# A minibinder for a bacterial ABC transporter

A protein surface that mixes hydrocarbon side chains with polar groups sets a binder two tasks: to cover the nonpolar parts closely, and to make up for the hydrogen bonds that polar parts lose as water is displaced. The site considered here, on an ABC transporter from Pseudomonadota, presents such a mixture, mostly on helices and loops. All structures and outcomes are computed, and none has been confirmed by experiment.

Target sequence: MVFQLINANLGYKQSSVLTNISLKINSGERVALVGESGAGKSTLLSAFQSQMKNKAALIPQDLGLVNNLSVFHNIYIGRLNSYSSVYNLLNLAWPQRREVGKIKPLVERLGLVENLFKPTGELSGGQQQRTAICRALFQGGDAIIGDEPVSAVDKHMANLIMETLVEKFTTIVLAMHDVDLAIKFSTRIIGIKDSAICFDQSTMNLTRKDLDFLYKH

Starting minibinder, 90 residues: MRRVARIPKPETGIVIDFLRDGDVLDIEIRFPDDDDDPDKRAAFENRAEQFIAFIDVEGYDYTASAERDGDTITYTIRIDLSSRRLRRLQ

A model of the two together, with the target as the first chain:
Amino acid sequence: MVFQLINANLGYKQSSVLTNISLKINSGERVALVGESGAGKSTLLSAFQSQMKNKAALIPQDLGLVNNLSVFHNIYIGRLNSYSSVYNLLNLAWPQRREVGKIKPLVERLGLVENLFKPTGELSGGQQQRTAICRALFQGGDAIIGDEPVSAVDKHMANLIMETLVEKFTTIVLAMHDVDLAIKFSTRIIGIKDSAICFDQSTMNLTRKDLDFLYKH
Amino acid sequence: MRRVARIPKPETGIVIDFLRDGDVLDIEIRFPDDDDDPDKRAAFENRAEQFIAFIDVEGYDYTASAERDGDTITYTIRIDLSSRRLRRLQ
Repeated sequence: MVFQLINANLGYKQSSVLTNISLKINSGERVALVGESGAGKSTLLSAFQSQMKNKAALIPQDLGLVNNLSVFHNIYIGRLNSYSSVYNLLNLAWPQRREVGKIKPLVERLGLVENLFKPTGELSGGQQQRTAICRALFQGGDAIIGDEPVSAVDKHMANLIMETLVEKFTTIVLAMHDVDLAIKFSTRIIGIKDSAICFDQSTMNLTRKDLDFLYKH
Repeated sequence: MRRVARIPKPETGIVIDFLRDGDVLDIEIRFPDDDDDPDKRAAFENRAEQFIAFIDVEGYDYTASAERDGDTITYTIRIDLSSRRLRRLQ
């Protein structure tokens, strides 16, 4: 078991309120949260993040990038806890060959190598999104939590990102806009409508039409 | 304080020194300001801001100062390494 909610009431100030939520996510599951914007996906995701704290890699909605730091240094932040303070500051001044060697394959795979030392504030939204994904990949670990991590990239890149996440993480919990990608890459779909969980099924034999009701008024 | 690293940047003339005494770490960013070139000055200021942004992510207590000695400007960041709080992504 990785995440569990038992009769939980979720919500805060500007978040959608979810009441009496019970669900369990086990290790090895790839879970997609789907539904219309504002239905409660981010609220539920925040609850999972709170339980996992620093045990899961995170792609937040605002991406959490430091705009005047390079792609390299934003990715490096994924492992600050793993290295000494002096080593971290040395890598800011002079990226060490060992660390460049670990980060470069990630940025090559996601098409960022030409921007490796460019400040992230100068990047397109899609490039910034891919930087945040590389940061999570560099951190590694068993689980990842992400809020619409493929919303700013084209379909080909979105498939590549999802393939990479499935390769690198045992447990995946993502809020996803693209239902077809969610079905393709997940083992389980949790559908949210009107501030409630209204769908929670394996993706085995699931089709896009089974989820159309989530998007109807 | 003992110098534990020196990183010269030949393209700009900036030199970055790391000096340490126990839990105190000084980062000295030295800039040759001998021709009053606004592009070089902007690069220097951007580099100092990058260090501050990174130190803020790690959550250190620090002080910063700038000092001119002849045609060299030195920006010093003094960090209390024992104060690290590490910011979490939220």

Each design edits the binder and is compared with the parent, the best design up to that point.

Design 1. Ala5Pro alters a first-strand residue with no steady target contact. Predicted binding is unchanged, and the parent stays. Proline also makes no contact, and a hydrogen bond from binder Lys9 to the backbone of target Ala93 disappears at no evident cost.

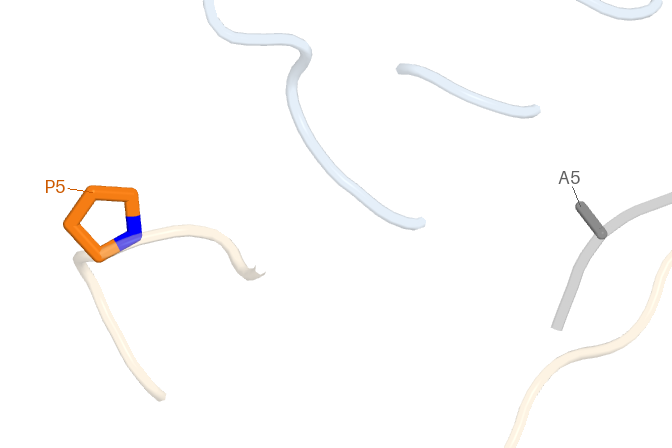
Ala5Pro, with the old binder laid onto the new pose, shows the old side chain in gray and the new in orange; target residues, blue in other close-ups, are too distant to draw. These views use one predicted model apiece and draw its polar contacts as dashes; the text goes by what most predictions agree on, which may be fewer bonds.

Design 2. Glu58Met replaces a helix glutamate that lies against target Leu80 and Asn88 and hydrogen-bonds to the latter. Predicted binding is greatly improved, and this design becomes the parent. Methionine gives up the hydrogen bond but keeps both neighbors and adds target Ser85 and Leu89. Binder Phe51 and Ile55 also reach that leucine, and Phe54 reaches target Ile77. A flexible, nonpolar chain probably suits this leucine-lined spot better than a charge that is costly to bury.

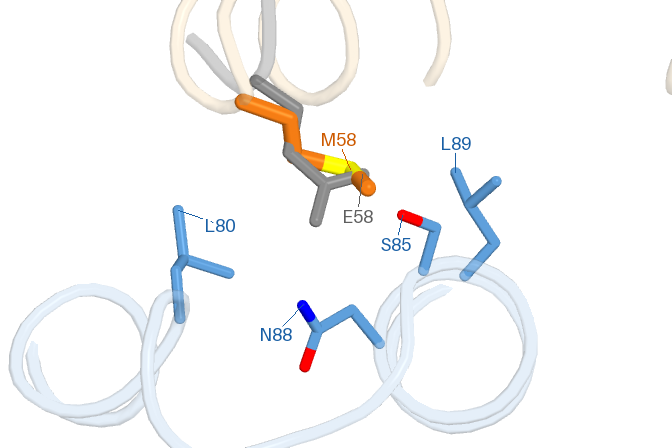
Glu58Met with target Leu80, Ser85, Asn88 and Leu89.

Design 3. Glu49Asp + Ser83Thr changes a helix residue that grazes target Asn68 and a loop residue without steady contact. The pair is predicted to be harmless but is not kept. Both replacements remain as peripheral as the originals.

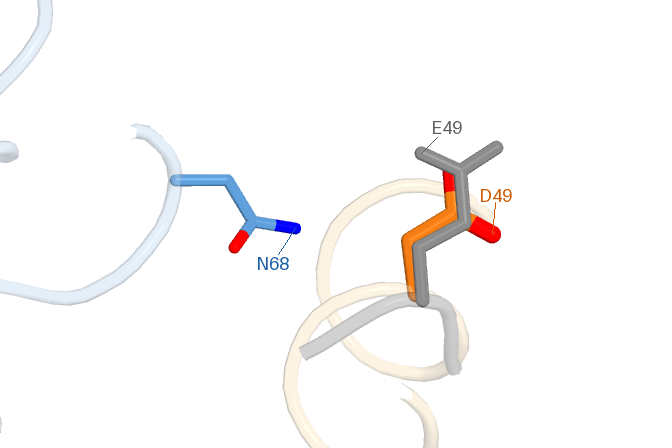
Glu49Asp with target Asn68.

Design 4. Ile27Tyr edits a third-strand residue resting on target Leu89. The design ranks far lower. Tyrosine touches target Leu89 and Leu92 and hydrogen-bonds to the backbone of the former, but binder Arg47 loses its bond to target Leu92, and Phe51 leaves target Leu89. The larger ring may unsettle its neighbors more than a new hydrogen bond can repay.

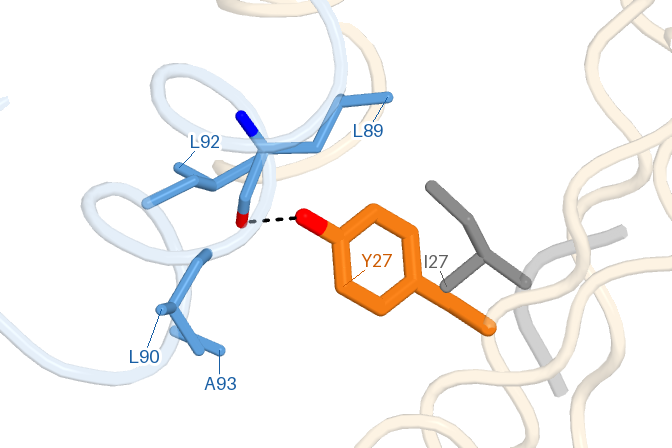
Ile27Tyr with target Leu89, Leu90, Leu92 and Ala93.

Design 5. Phe51Tyr adds a hydroxyl to a helix residue covering target Leu89, Leu92 and Ala93. The edit is predicted to be tolerated, and the parent stands. Tyrosine loses the first contact but holds the other two, suggesting that the shared ring does most of the work.

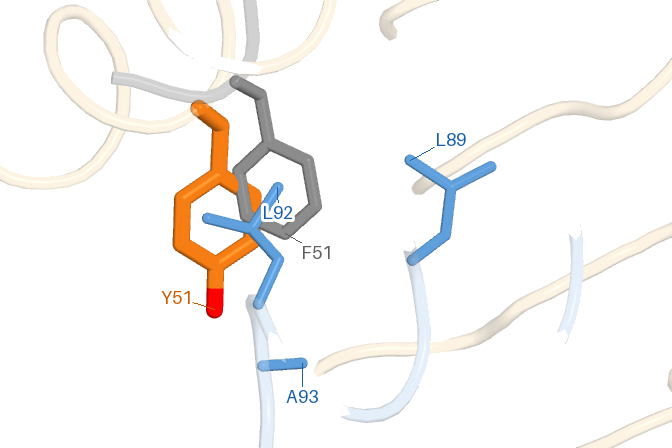
Phe51Tyr with target Leu89, Leu92 and Ala93.

Design 6. Ala53Thr enlarges a helix residue at the fringe of target Val66 and Asn68. Predicted binding is reduced. Threonine engages them no more closely, and binder Phe54 loses target Leu89. Branching at the beta carbon, which helices accommodate poorly, is a plausible cause.

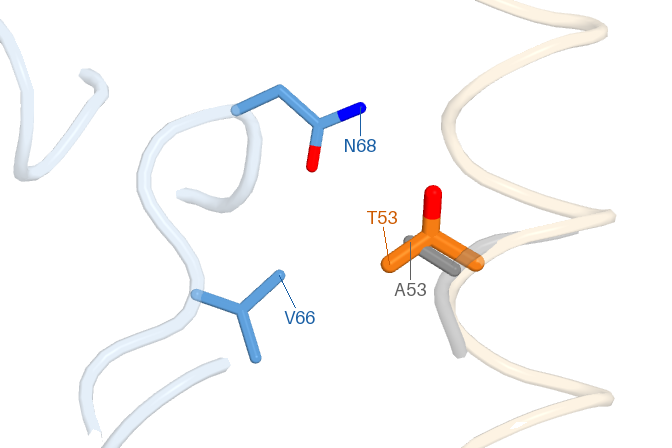
Ala53Thr with target Val66 and Asn68.

Design 7. Glu49His + Ala53Ser changes two helix residues that skim target Asn68, the alanine also brushing Val66. The design ranks about level with the parent and is not kept. Both Ser53 and the backbone of His49 hydrogen-bond to target Asn68, perhaps merely replacing bonds to water.

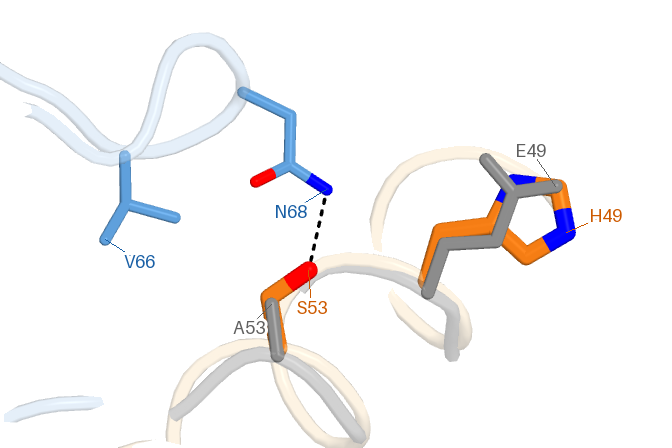
Glu49His + Ala53Ser with target Val66 and Asn68.

Design 8. Lys9Leu + Arg47Met replaces two hydrogen-bond donors to the target backbone: the strand lysine bonds to Ala93, and the helix arginine to Leu92 and Ala93. The pair is predicted to be severely damaging. Neither new side chain can donate such a bond, and neither makes steady contact. Design 1 loses the lysine's bond harmlessly, which points toward the arginine, although neither edit is tested alone.

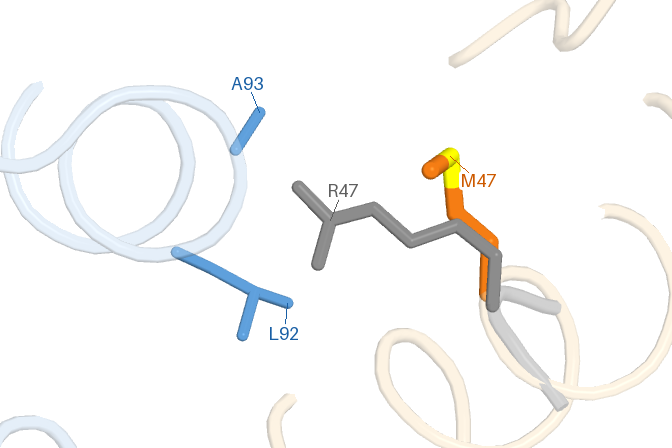
Arg47Met with target Leu92 and Ala93.

Design 9. Ile7Tyr alters a first-strand residue lying against target Leu90, Ala93 and Trp94. It ranks lower than the parent. Tyrosine keeps the same partners, but binder Lys9 loses its backbone bond and Phe51 loses target Leu89. The added bulk may shift the fit without reaching anything new.

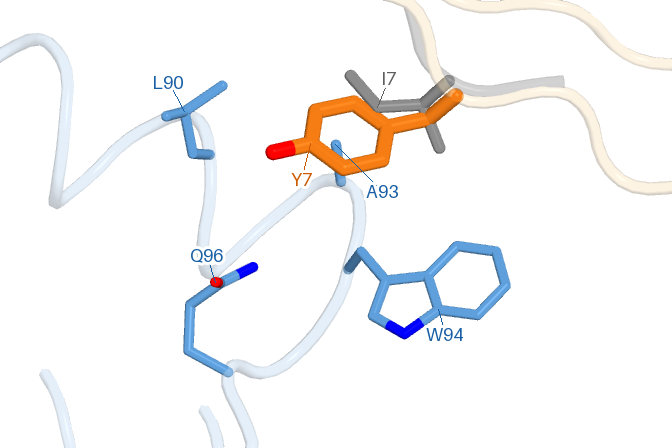
Ile7Tyr with target Leu90, Ala93, Trp94 and Gln96.

Design 10. Leu25Arg + Ala53Val changes a third-strand leucine in glancing contact with target Val86 and Leu89, along with the alanine beside target Val66 and Asn68. The combination is predicted to be harmful. Arginine only grazes target Val86. Valine settles against target Val66 and binder Asn46 bonds to target Asn68, but binder Ile7 and Phe18 lose target Leu90, and Phe54 loses target Leu89. Either a charge near nonpolar surface or another beta-branched helix residue could be responsible.

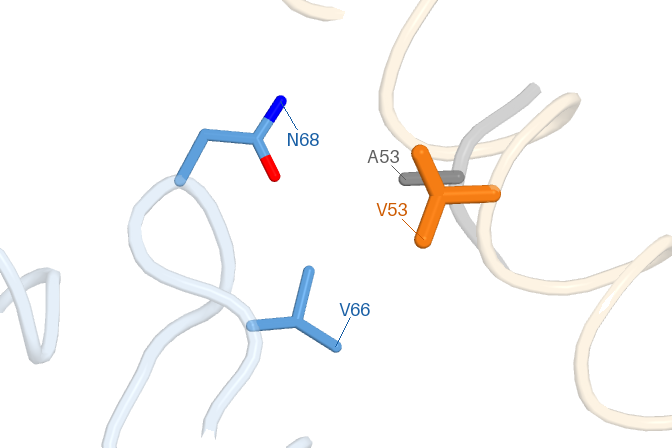
Ala53Val with target Val66 and Asn68.

Design 11. Leu86Ile exchanges isomers at a loop position that has no steady target contact in the parent. Predicted binding is unchanged, so the parent remains. Isoleucine likewise finds no partner.

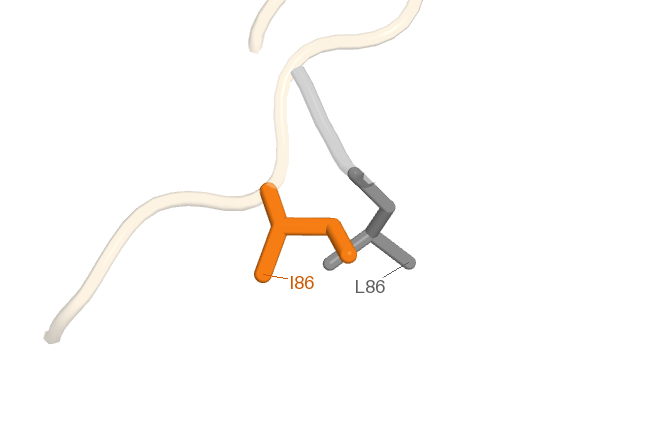
Leu86Ile, with no target residue near enough to draw.

Design 12. Phe18Met + Phe51Ile replaces a second-strand ring on target Leu89 and Leu90 and the helix ring on target Leu89, Leu92 and Ala93. Predicted binding is sharply reduced. Met18 keeps its partners and adds target Val86, but Ile51 holds only target Leu92, and binder Phe54 and Ile55 both lose target Leu89. Thinner coverage of this patch is the likely reason, though the cost cannot be divided between the edits.

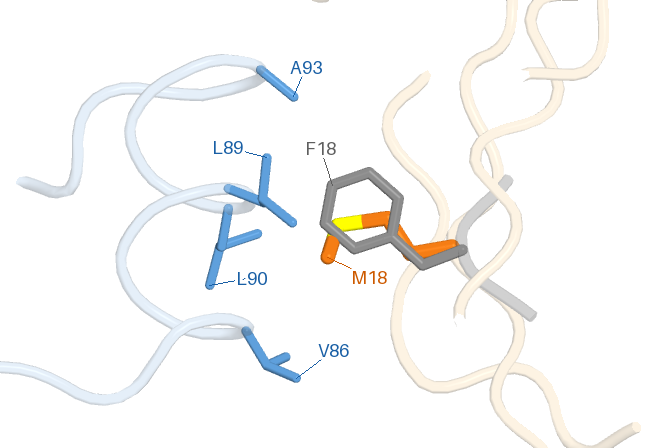
Phe18Met with target Val86, Leu89, Leu90 and Ala93.

Design 13. Phe51Leu + Met58His changes the same helix ring and the methionine that touches target Leu80, Ser85, Asn88 and Leu89. This design ranks far lower. The prediction does not place the binder reliably, so no contacts can be read from it.

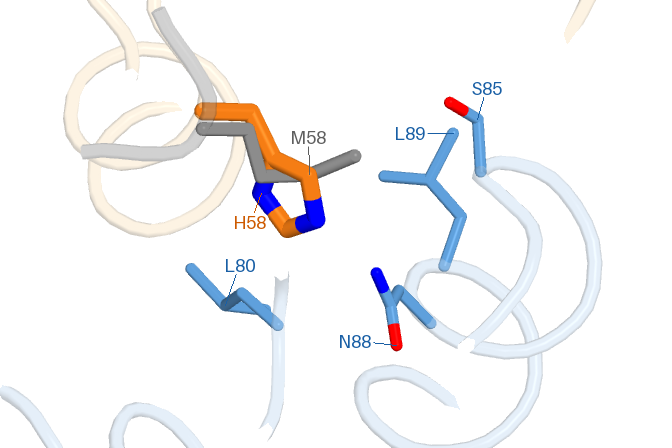
Met58His, from the paired edit, with target Leu80, Ser85, Asn88 and Leu89.

Design 14. Met58His alone replaces that methionine, with the same starting contacts. It is predicted to be very harmful even with Phe51 intact. Histidine touches only target Leu80 and Asn88, and the contacts that binder Phe51, Phe54 and Ile55 gain in design 2 vanish. Like glutamate, it seems too polar or poorly shaped to fill the space toward target Leu89.

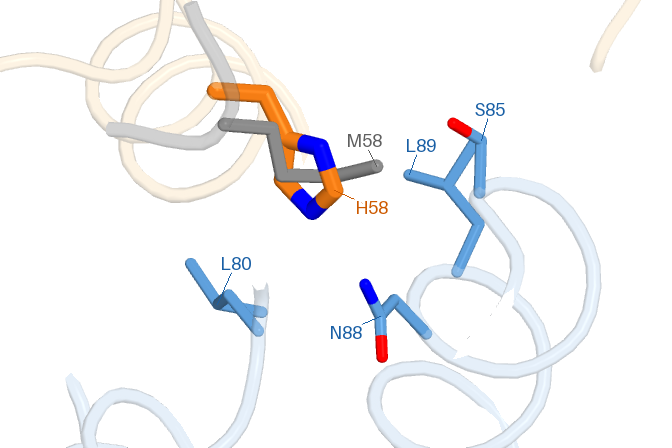
Met58His with target Leu80, Ser85, Asn88 and Leu89.

Design 15. Tyr60Leu + Ala66Leu changes a loop tyrosine that touches and hydrogen-bonds to target Ser85, and a fourth-strand alanine without steady contact. The pair is predicted to be helpful, and the design becomes the parent. Leu60 only brushes the serine, and Leu66 stays off the target. Elsewhere, binder Ile16 meets target Ala93, Leu81 meets target Val86, and Arg84 bonds to the backbone of target Leu80. The benefit may come indirectly from repacking within the binder, and neither edit can be credited alone.

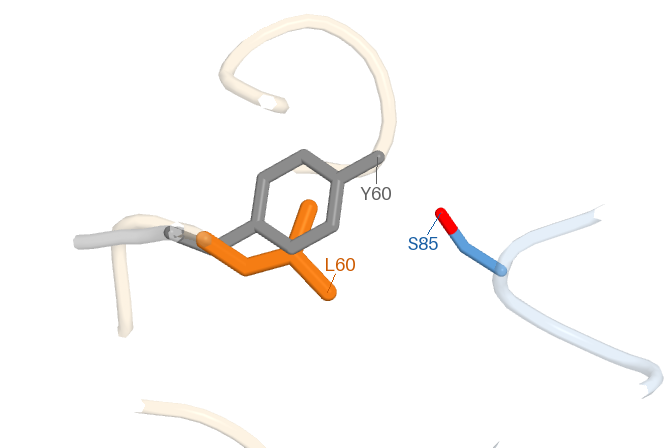
Tyr60Leu with target Ser85.

Design 16. Arg88Tyr replaces a loop arginine that lies along target Lys53 and Asn54 and bonds to the target backbone at Lys53 and Ala56. Predicted binding is unchanged, and the edit is not kept. Tyrosine makes no steady contact, so these interactions near the binder's end apparently contribute little.

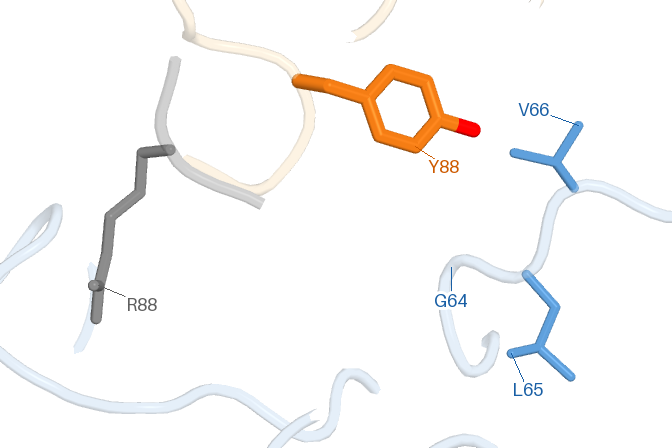
Arg88Tyr, with the old binder laid onto the new pose, beside target Gly64, Leu65 and Val66.

Design 17. Phe18Leu + Phe51Leu replaces two rings, the first touching target Leu89, Leu90 and Ala93, the second target Leu92 and Ala93. Predicted binding is greatly reduced. Leu18 retains only target Leu90, and Leu51 only target Leu92. Binder Ile7, Lys9 and Ile16 also lose target Ala93, and new contacts from binder Leu25 and Phe54 do not compensate. Nonpolar character alone seems insufficient for this pair of positions, which probably needs the breadth of at least one ring.

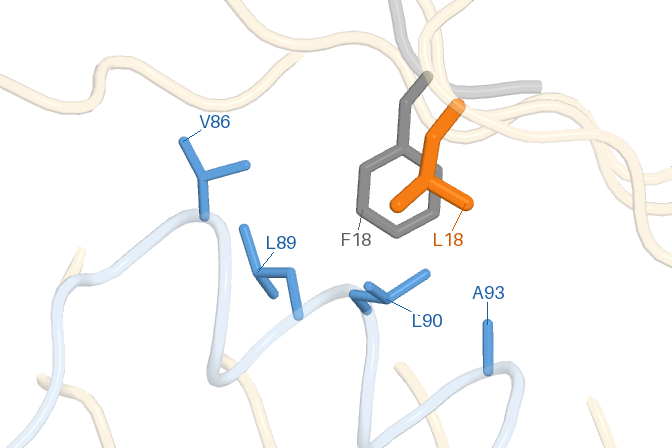
Phe18Leu with target Val86, Leu89, Leu90 and Ala93.

The best overall is design 15, which carries Glu58Met + Tyr60Leu + Ala66Leu. It ranks far higher than the start, and its interface is predicted with confidence.

Final sequence: MRRVARIPKPETGIVIDFLRDGDVLDIEIRFPDDDDDPDKRAAFENRAEQFIAFIDVMGLDYTASLERDGDTITYTIRIDLSSRRLRRLQ

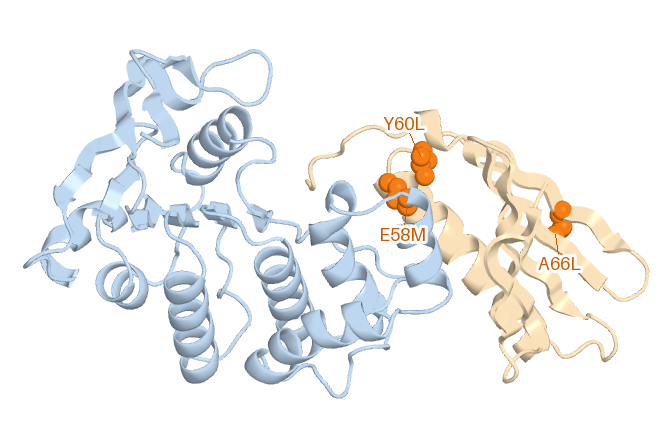
The whole final complex, with the target pale blue, the binder pale orange and side chains that differ from the start as orange spheres.

The predictions favor a binder that closely covers the target's nonpolar surface from Ile77 to Trp94. On the binder's helix, they favor flexible, nonpolar methionine at 58 and an aromatic ring at 51, alongside Phe54, Ile55 and Val57, which make contact but are never varied. From the strands, Ile7, Ile16, Phe18 and Ile27 complete the cover, while Leu60 and Leu66 are favored as a pair. Polar side chains appear most useful where binder Arg47 and Lys9 donate hydrogen bonds to the target backbone around Leu92 and Ala93.

The predictions disfavor glutamate or histidine at binder position 58, bulky tyrosine at 7 or 27, and threonine at 53, as well as Arg25 combined with Val53. They also weigh against removing both rings at 18 and 51, or both donors at 9 and 47. Extra hydrogen bonds at the rim bring no predicted gain, so the favored course is to fit the nonpolar center closely and preserve the backbone bonds beside it.